# Fitting a minibinder to a ribonuclease P protein

An arginine on a strand of the target stood out at this site, offering a binder both a long side chain to lean on and a backbone to hydrogen-bond with. More arginines and an exposed leucine lay nearby. The target was the protein component of ribonuclease P from Verrucomicrobiota.

Target sequence: MVRRFKLRPASRLRRNADFLAIRGHGKPYRCQYFALFSRIRASEGADVSSPRIGISAARRVGNSVTRNKIKRRFRELFRLHQHDIRPEADIVLSLRQPAGNASYEELEQRFLHALKFKKLIQRNEAPGASSQVED

Starting binder: LRELFEEIKDLESLMLDFMEEEMPEKDEPGPEDFKGDPEKLAWYVERSDRWKALVREYMALAAQ

In silico complex, binder last:
């Protein structure tokens, strides 16, 4: 029986300062739907048990209904794939308007491609080496 | 403070849209890709500098 996985609070970036620091860290991956910024947390003294994500949509992307719809889709994508993502990764997605009209499959393919391009997929060839998320 | 963060996001969004419109085929485009078009480079650099200034202001206020 498959239960819905929840995005735990520890897997979310909580501070605006963290969002801004990650954006300044390096070049993003860009596509028509989003930009993906990333940072690898230092392992000593840092919580590296799971990847963290922040999802950002500026007011110009759309109204609040549209922005929240897109955010929910990417939260779900992150939740479903987080076991494949390096546990020390911090990720910020900056959403673009066309994401609201893309198919789920197209967003998933671009998201996974972005993760691979930024080298955020665990090097381990056996899925399941990462921590599991439980509700 | 909240409005400042929203301004930062709006500016970033504007710059991301510009880069995607100008360089749709590049995965990691940068200002170096506007060589030969000084008006577009200036547009981007001015906004990048403003973004950095707003971020510095945000961080200073948030540290209080």
């Amino acid at each position: 029986m498959v239960r819905r996985f929840k995005l735990r609070p520890a897997s979310r970036l909580r501070r605006n300062a963290d969002f801004l620091a990650i954006r300044g860290h390096g070049k993003p991956y860009r596509c028509q739907y989003f930009a993906l910024f990333s940072r690898i947390r230092a392992s000593e003294g840092a919580d590296v048990s799971s990847p963290r994500i922040g999802i950002s949509a500026a007011r110009r992307v759309g109204n609040s209904v549209t922005r929240n719809k897109i955010k929910r889709r990417f939260r779900e994508l992150f939740r479903l794939h987080q076991h494949d993502i390096r546990p020390e990764a911090d990720i910020v997605l900056s959403l673009r308007q066309p994401a609201g009209n893309a198919s789920y499959e197209e967003l998933e393919q671009r998201f996974l491609h972005a993760l691979k391009f930024k080298k955020l997929i665990q090097r381990n060839e056996a899925p399941g080496a990462s921590s599991q998320v439980e509700d | 403070l909240r409005e400042l963060f929203e301004e930062i996001k709006d500016l970033e969004s504007l710059m991301l849209d510009f880069m995607e419109e100008e360089m749709p085929e590049k995965d990691e485009p940068g200002p170096e890709d506007f060589k030969g078009d000084p008006e577009k480079l200036a547009w981007y650099v001015e906004r990048s500098d403003r973004w950095k200034a707003l971020v510095r202001e945000y961080m200073a206020l948030a540290a209080q």

The binder had two helices joined by a loop. Its first helix ran past the target's R23, R59, R60 and R96, its loop met that strand arginine, R30, and both helices touched the target's L20. All structures and binding effects here came from computation, not measurement. A script chose the swaps, always in the binder, and each candidate was compared with the baseline, the best design up to that point.

1. F5D with Y58F was predicted to bind far worse, and the model could not place the binder reliably. Both original rings had rested against the target's N16 and L20, with Y58 also hydrogen-bonding to N16. A charged aspartate is a poor cover for leucine, a plausible cause, though the swaps were not separated.

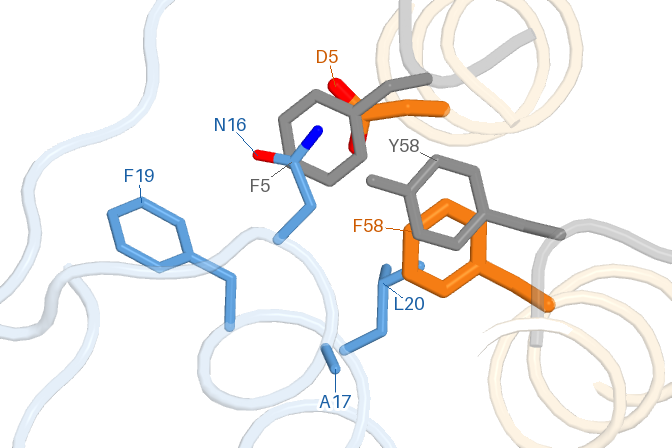
Y58F and F5D near the target's N16, A17, F19 and L20, with old side chains gray, new ones orange and target residues blue. Here and below, any dashes link polar atoms that lie close in one sampled model; a bond that most other predictions lack is treated as absent in the text.

2. D10Y and M19D also gave far worse predicted binding, with no dependable pose. The binder's D10 had hydrogen-bonded to the backbone of the target's R59, and M19 had lain against the target's R30. Either new bulk at position 10 or the loss of methionine's reach could have been responsible.

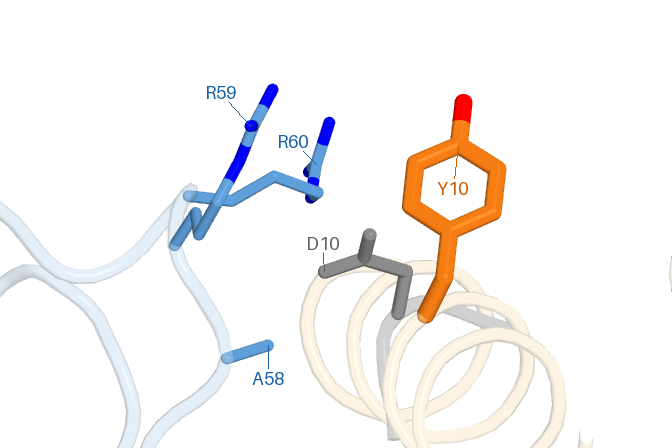
D10Y beside the target's A58, R59 and R60.

3. The candidate carrying S13R, E20I, D27N and Y44R was predicted to bind worse. Serine 13 had hydrogen-bonded to the target's R60. The new arginines put positive charge beside the target's R60 and R30, and the binder's D17 lost its salt bridge to R60, so repulsion seemed likely. N27 kept the old backbone pairing with R30, while I20 traded the target's Q32 for R30 and C31.

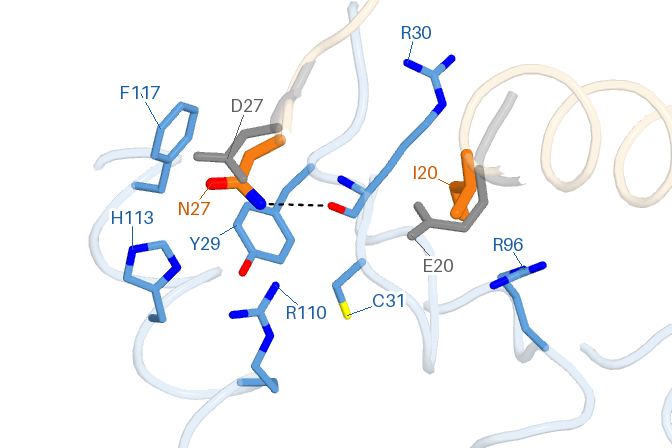
D27N and E20I among the target's Y29, R30, C31, R96, R110, H113 and F117.

4. With L14V and E20Q, the binder was predicted to bind better, and this became the baseline. Valine still touched the target's R60, as leucine had. Glutamine kept glutamate's contacts with the target's Q32 and R96 and added C31, although the binder's D10 lost its hydrogen bond to R59. The glutamate had formed no salt bridge, so its charge may have been dispensable.

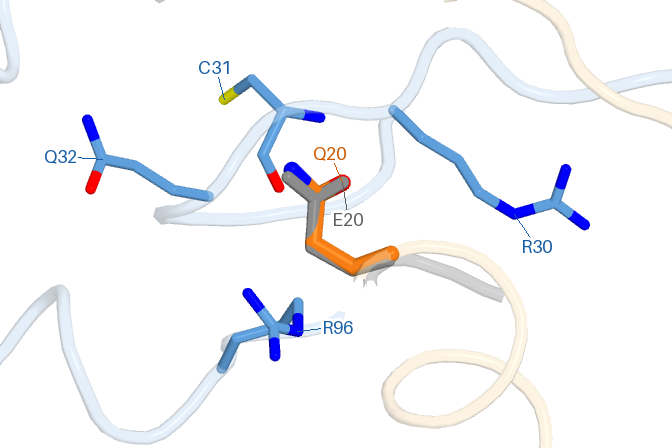
E20Q with the target's R30, C31, Q32 and R96.

5. V14P, D17A and D27M together were predicted to bind far worse, leaving the binder's position uncertain. Alanine could not replace D17's salt bridges to the target's R60 and R96, and proline tends to break a helix. D27 had also paired with the backbone of the target's R30, so there were several possible causes.

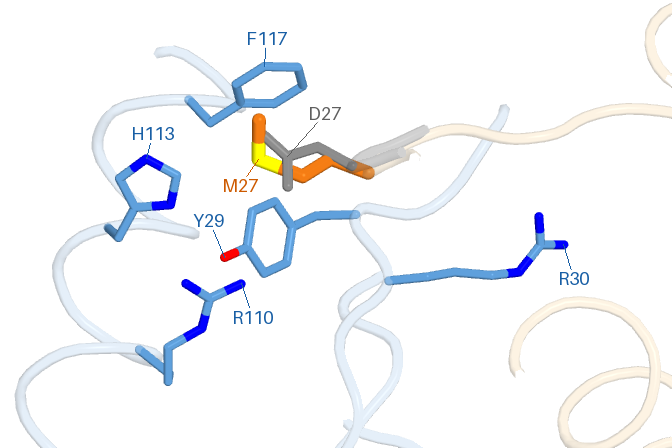
D27M near the target's Y29, R30, R110, H113 and F117.

6. Q20I, E28D and P29D led to worse predicted binding. The binder's E28 had touched the target's K27 and F117 and formed a salt bridge with K118, but the shorter aspartate held nothing steadily. D29 lost proline's contact with the target's R30, the binder's D27 lost its backbone pairing there, and I20 again let go of Q32. Extra acid evidently could not make up for a loop that fitted poorly.

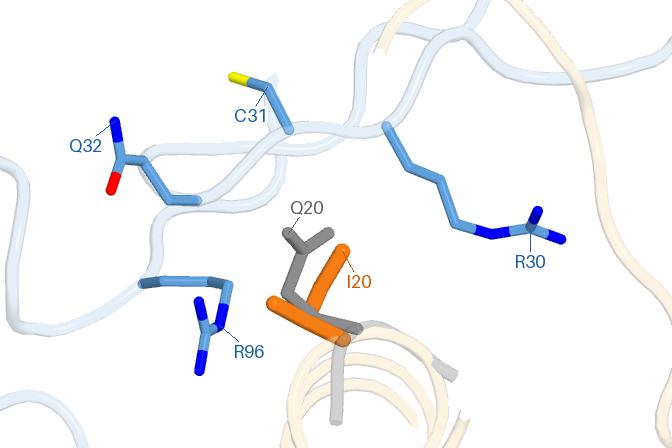
Q20I beside the target's R30, C31, Q32 and R96.

7. Combining F5I, D10T, E12M and D17A produced a candidate predicted to bind far worse, with no trustworthy placement. The binder's E12 had formed a salt bridge with the target's R23 and a hydrogen bond with S94, while D17 had bridged R60 and R96. Removing both charges probably mattered more than changing D10, by then only grazing the target, though F5's ring was gone too.

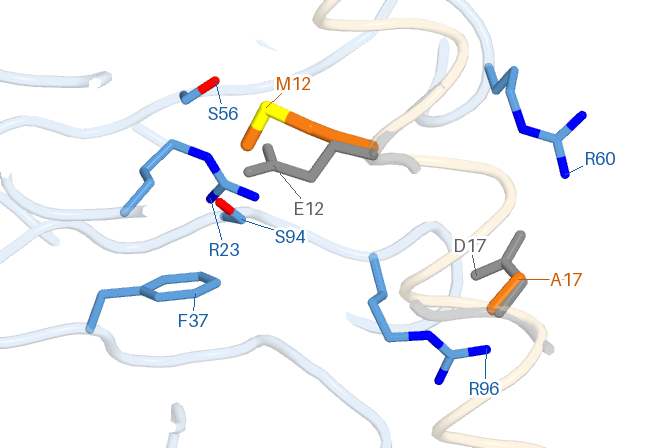
E12M and D17A, laid onto the earlier design's pose, with the target's R23, F37, S56, R60, S94 and R96.

8. L16Q plus D17Y was predicted to bind far worse, and again no convincing complex emerged. Leucine had nestled against the target's R30 and A35, where polar glutamine may have fitted badly. Tyrosine, meanwhile, offered bulk but no negative charge to the target's R60 and R96.

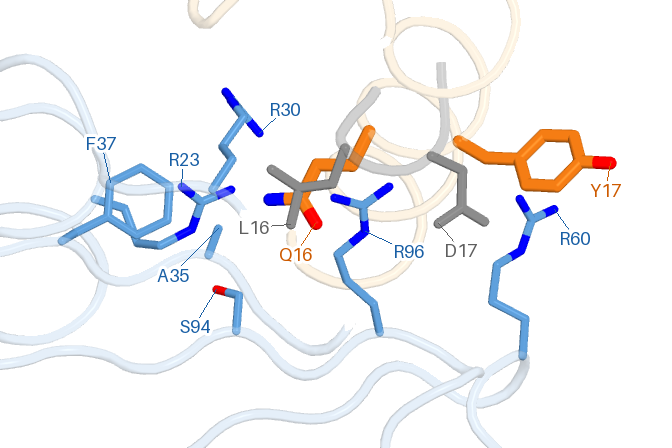
L16Q and D17Y among the target's R23, R30, A35, F37, R60, S94 and R96.

9. For F5I, L16V and V55Y, the prediction was worse binding. Isoleucine kept phenylalanine's contact with the target's N16 but missed L20. Y55 touched that leucine as valine had, yet the binder's M59 lost it. V16 retained the target's A35 and exchanged R30 for R96. Thinner hydrophobic cover over L20 was a reasonable explanation.

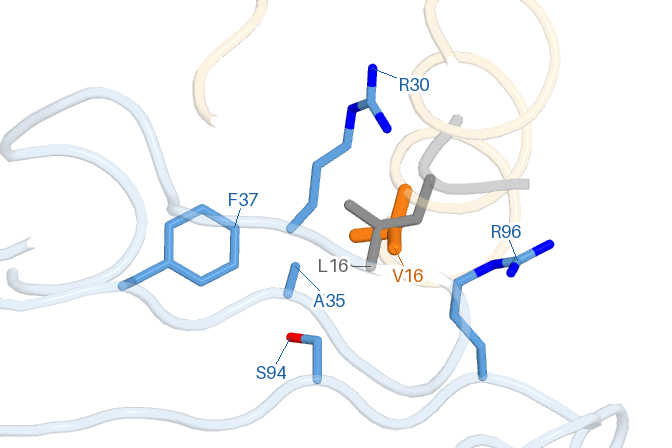
L16V with the target's R30, A35, F37, S94 and R96.

10. K9N, D10E, E28M and P29L were together predicted to bind better, and all entered the baseline. Asparagine removed a positive charge and added a hydrogen bond to the target's R23, while the longer E10 reached the backbone of R59. M28 gave up the salt bridge to the target's K118 but lay against Y29, F117 and K118, suggesting that nonpolar contact could serve there. L29 made a backbone hydrogen bond to R30. No single swap could be credited.

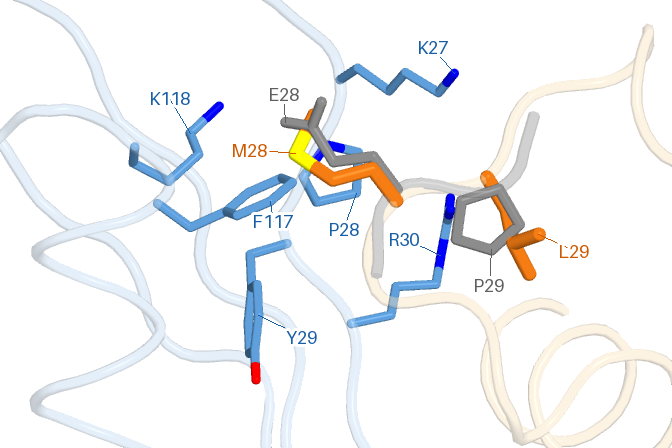
E28M and P29L near the target's K27, P28, Y29, R30, F117 and K118.

11. E12D with D27V was predicted to bind worse. Aspartate 12 preserved the bonds to the target's R23 and S94 but fell short of F37. V27 touched the target's F117 while losing Y29, the backbone pairing with R30 and a salt bridge to R110 gained in the previous candidate. The binder's L29 also lost its bond to R30, so both helix and loop may have loosened.

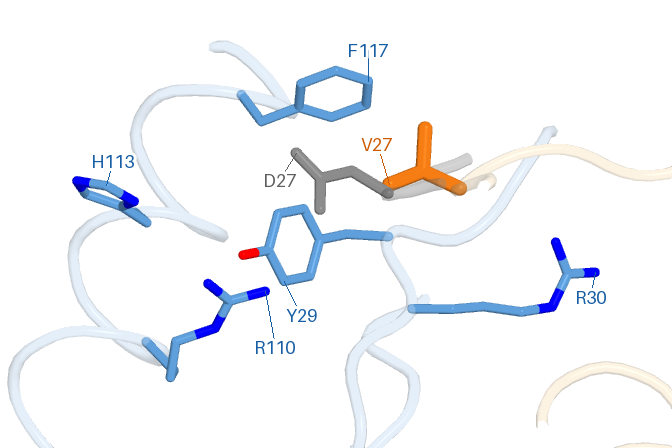
D27V beside the target's Y29, R30, R110, H113 and F117.

12. Predicted binding was far worse for E12H, V14F and D17V, and the model settled on no reliable pose. The acids facing the target's R23, R60 and R96 were gone, and a large ring replaced the valine beside R60. Every candidate lacking D17 had fared this way, which implicated its salt bridges, although it was never changed alone.

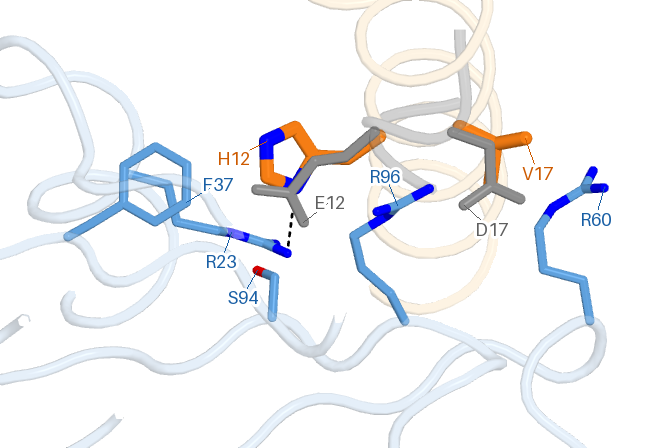
E12H and D17V with the target's R23, F37, R60, S94 and R96.

13. The trio D27E, L29V and Y58F was predicted to bind better and became the baseline. E27 lost the salt bridge to the target's R110 but kept Y29 and the R30 backbone pairing, and added F117. V29 leaned on R30 in place of leucine's backbone bond. F58 added the target's A17 to N16 and L20, so closer nonpolar fit may have helped. Its presence here also pointed to F5D as the likelier problem in candidate 1.

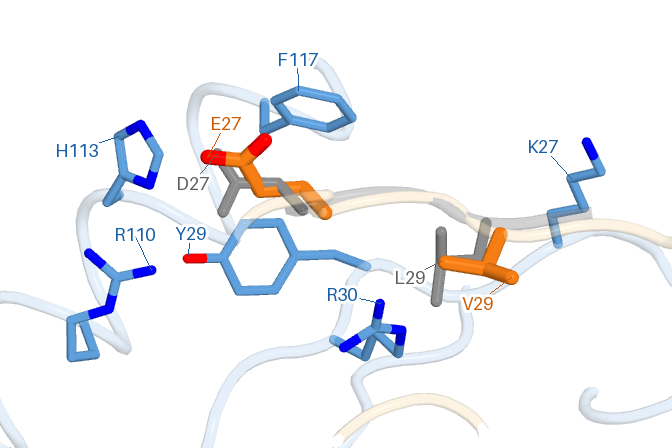
D27E and L29V among the target's K27, Y29, R30, R110, H113 and F117.

14. M19Q, E27V and V29L left predicted binding about unchanged, and the baseline stayed. Q19 and L29 still touched the target's R30, though position 19 lost its backbone bond there. Unlike in candidate 11, V27 kept the contacts with the target's Y29 and F117 and the pairing with R30. That suggested backbone placement mattered more than charge at position 27.

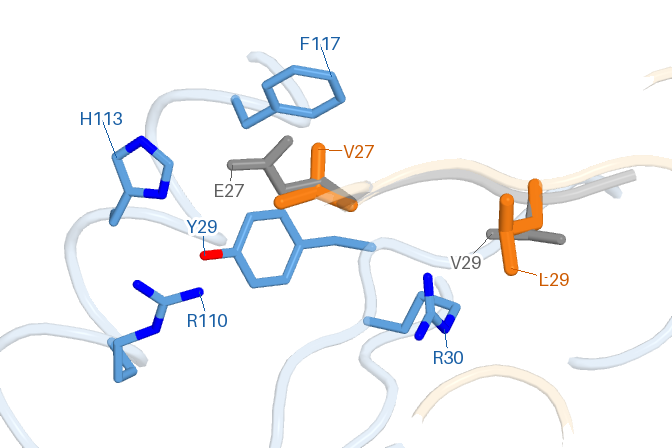
E27V and V29L near the target's Y29, R30, R110, H113 and F117.

15. Pairing E12D with F58Y gave worse predicted binding. Tyrosine hydrogen-bonded to the target's N16 but lost A17. D12 held the salt bridge to the target's R23 while missing both F37 and S94, and the binder's E10 and S13 each lost some contact with R60. The added hydrogen bond apparently did not compensate.

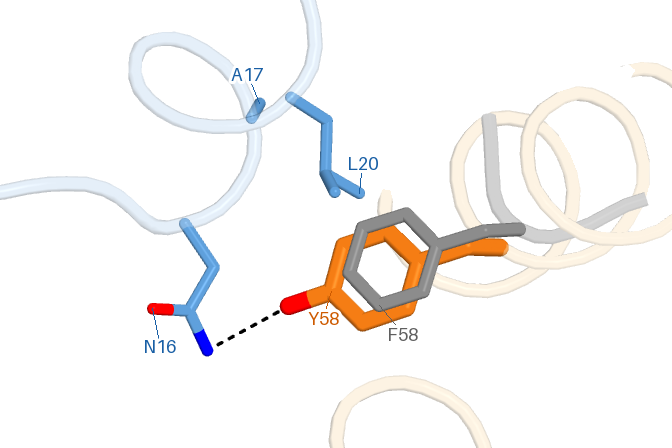
F58Y beside the target's N16, A17 and L20.

16. E12D and M59L were predicted to bind far worse. D12 again kept the target's R23 without F37 or S94. Methionine had spanned the target's A17, L20 and A21, whereas leucine reached only A17, and the binder's N9 lost its hydrogen bond to R23. The larger drop than with other E12D candidates hinted that methionine's reach mattered.

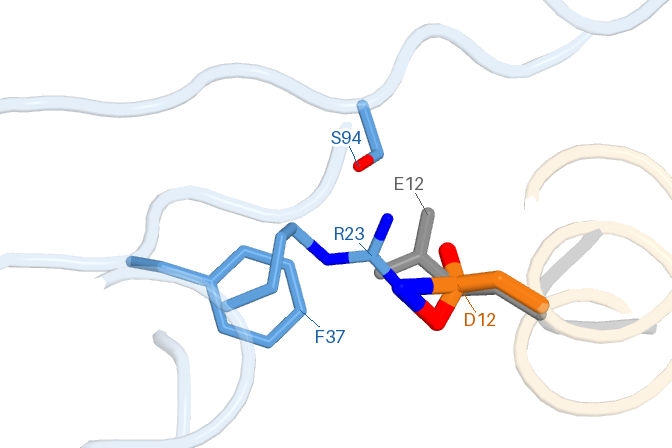
E12D with the target's R23, F37 and S94.

17. V14S with K26L was predicted to bind far worse. Serine scarcely met the target's R60, where valine had rested, and the binder's neighboring S13 lost its hydrogen bonds to that arginine. L26 also lost the backbone bond that K26 had made to the target's R30. A weaker hold on both arginines could explain the drop.

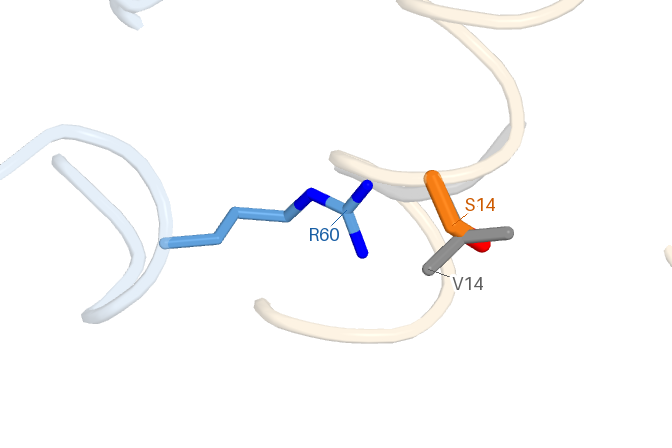
V14S beside the target's R60.

Candidate 13 was the best overall, with a confidently modelled interface and far better predicted binding than the start. It carried K9N, D10E, L14V, E20Q, D27E, E28M, P29V and Y58F.

Final binder: LRELFEEINELESVMLDFMQEEMPEKEMVGPEDFKGDPEKLAWYVERSDRWKALVREFMALAAQ

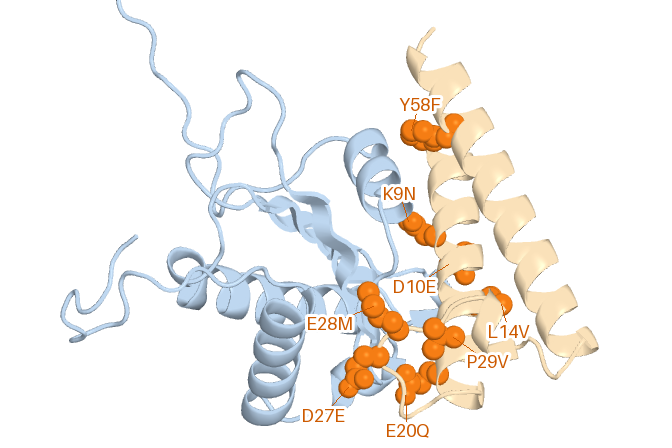
The whole final complex, with the target pale blue, the binder pale orange and side chains that differ from the start as orange spheres.

Because swaps always came in groups, the preferences at each position remained inferences. On the first helix, the predictions favored well-placed acids: E12, long enough to reach the target's F37 while bonding to R23 and S94, and D17 for R60 and R96. Around them they favored N9 for the target's R23, E10 for the R59 and R60 backbone, small polar S13 and compact nonpolar V14 against R60, L16 against A35, and neutral Q20 beside Q32.

Over the target's L20 and its neighbors, the predictions favored hydrophobic cover from the binder's F5, I8, V55, F58 and M59. In the loop, they favored backbone hydrogen bonds to the target's R30 and a long nonpolar side chain at position 28 against F117, with some freedom at positions 27 and 29. They argued against placing positive charge next to the target's arginines, shortening E12, removing D17, putting proline in the first helix or uncovering the target's L20.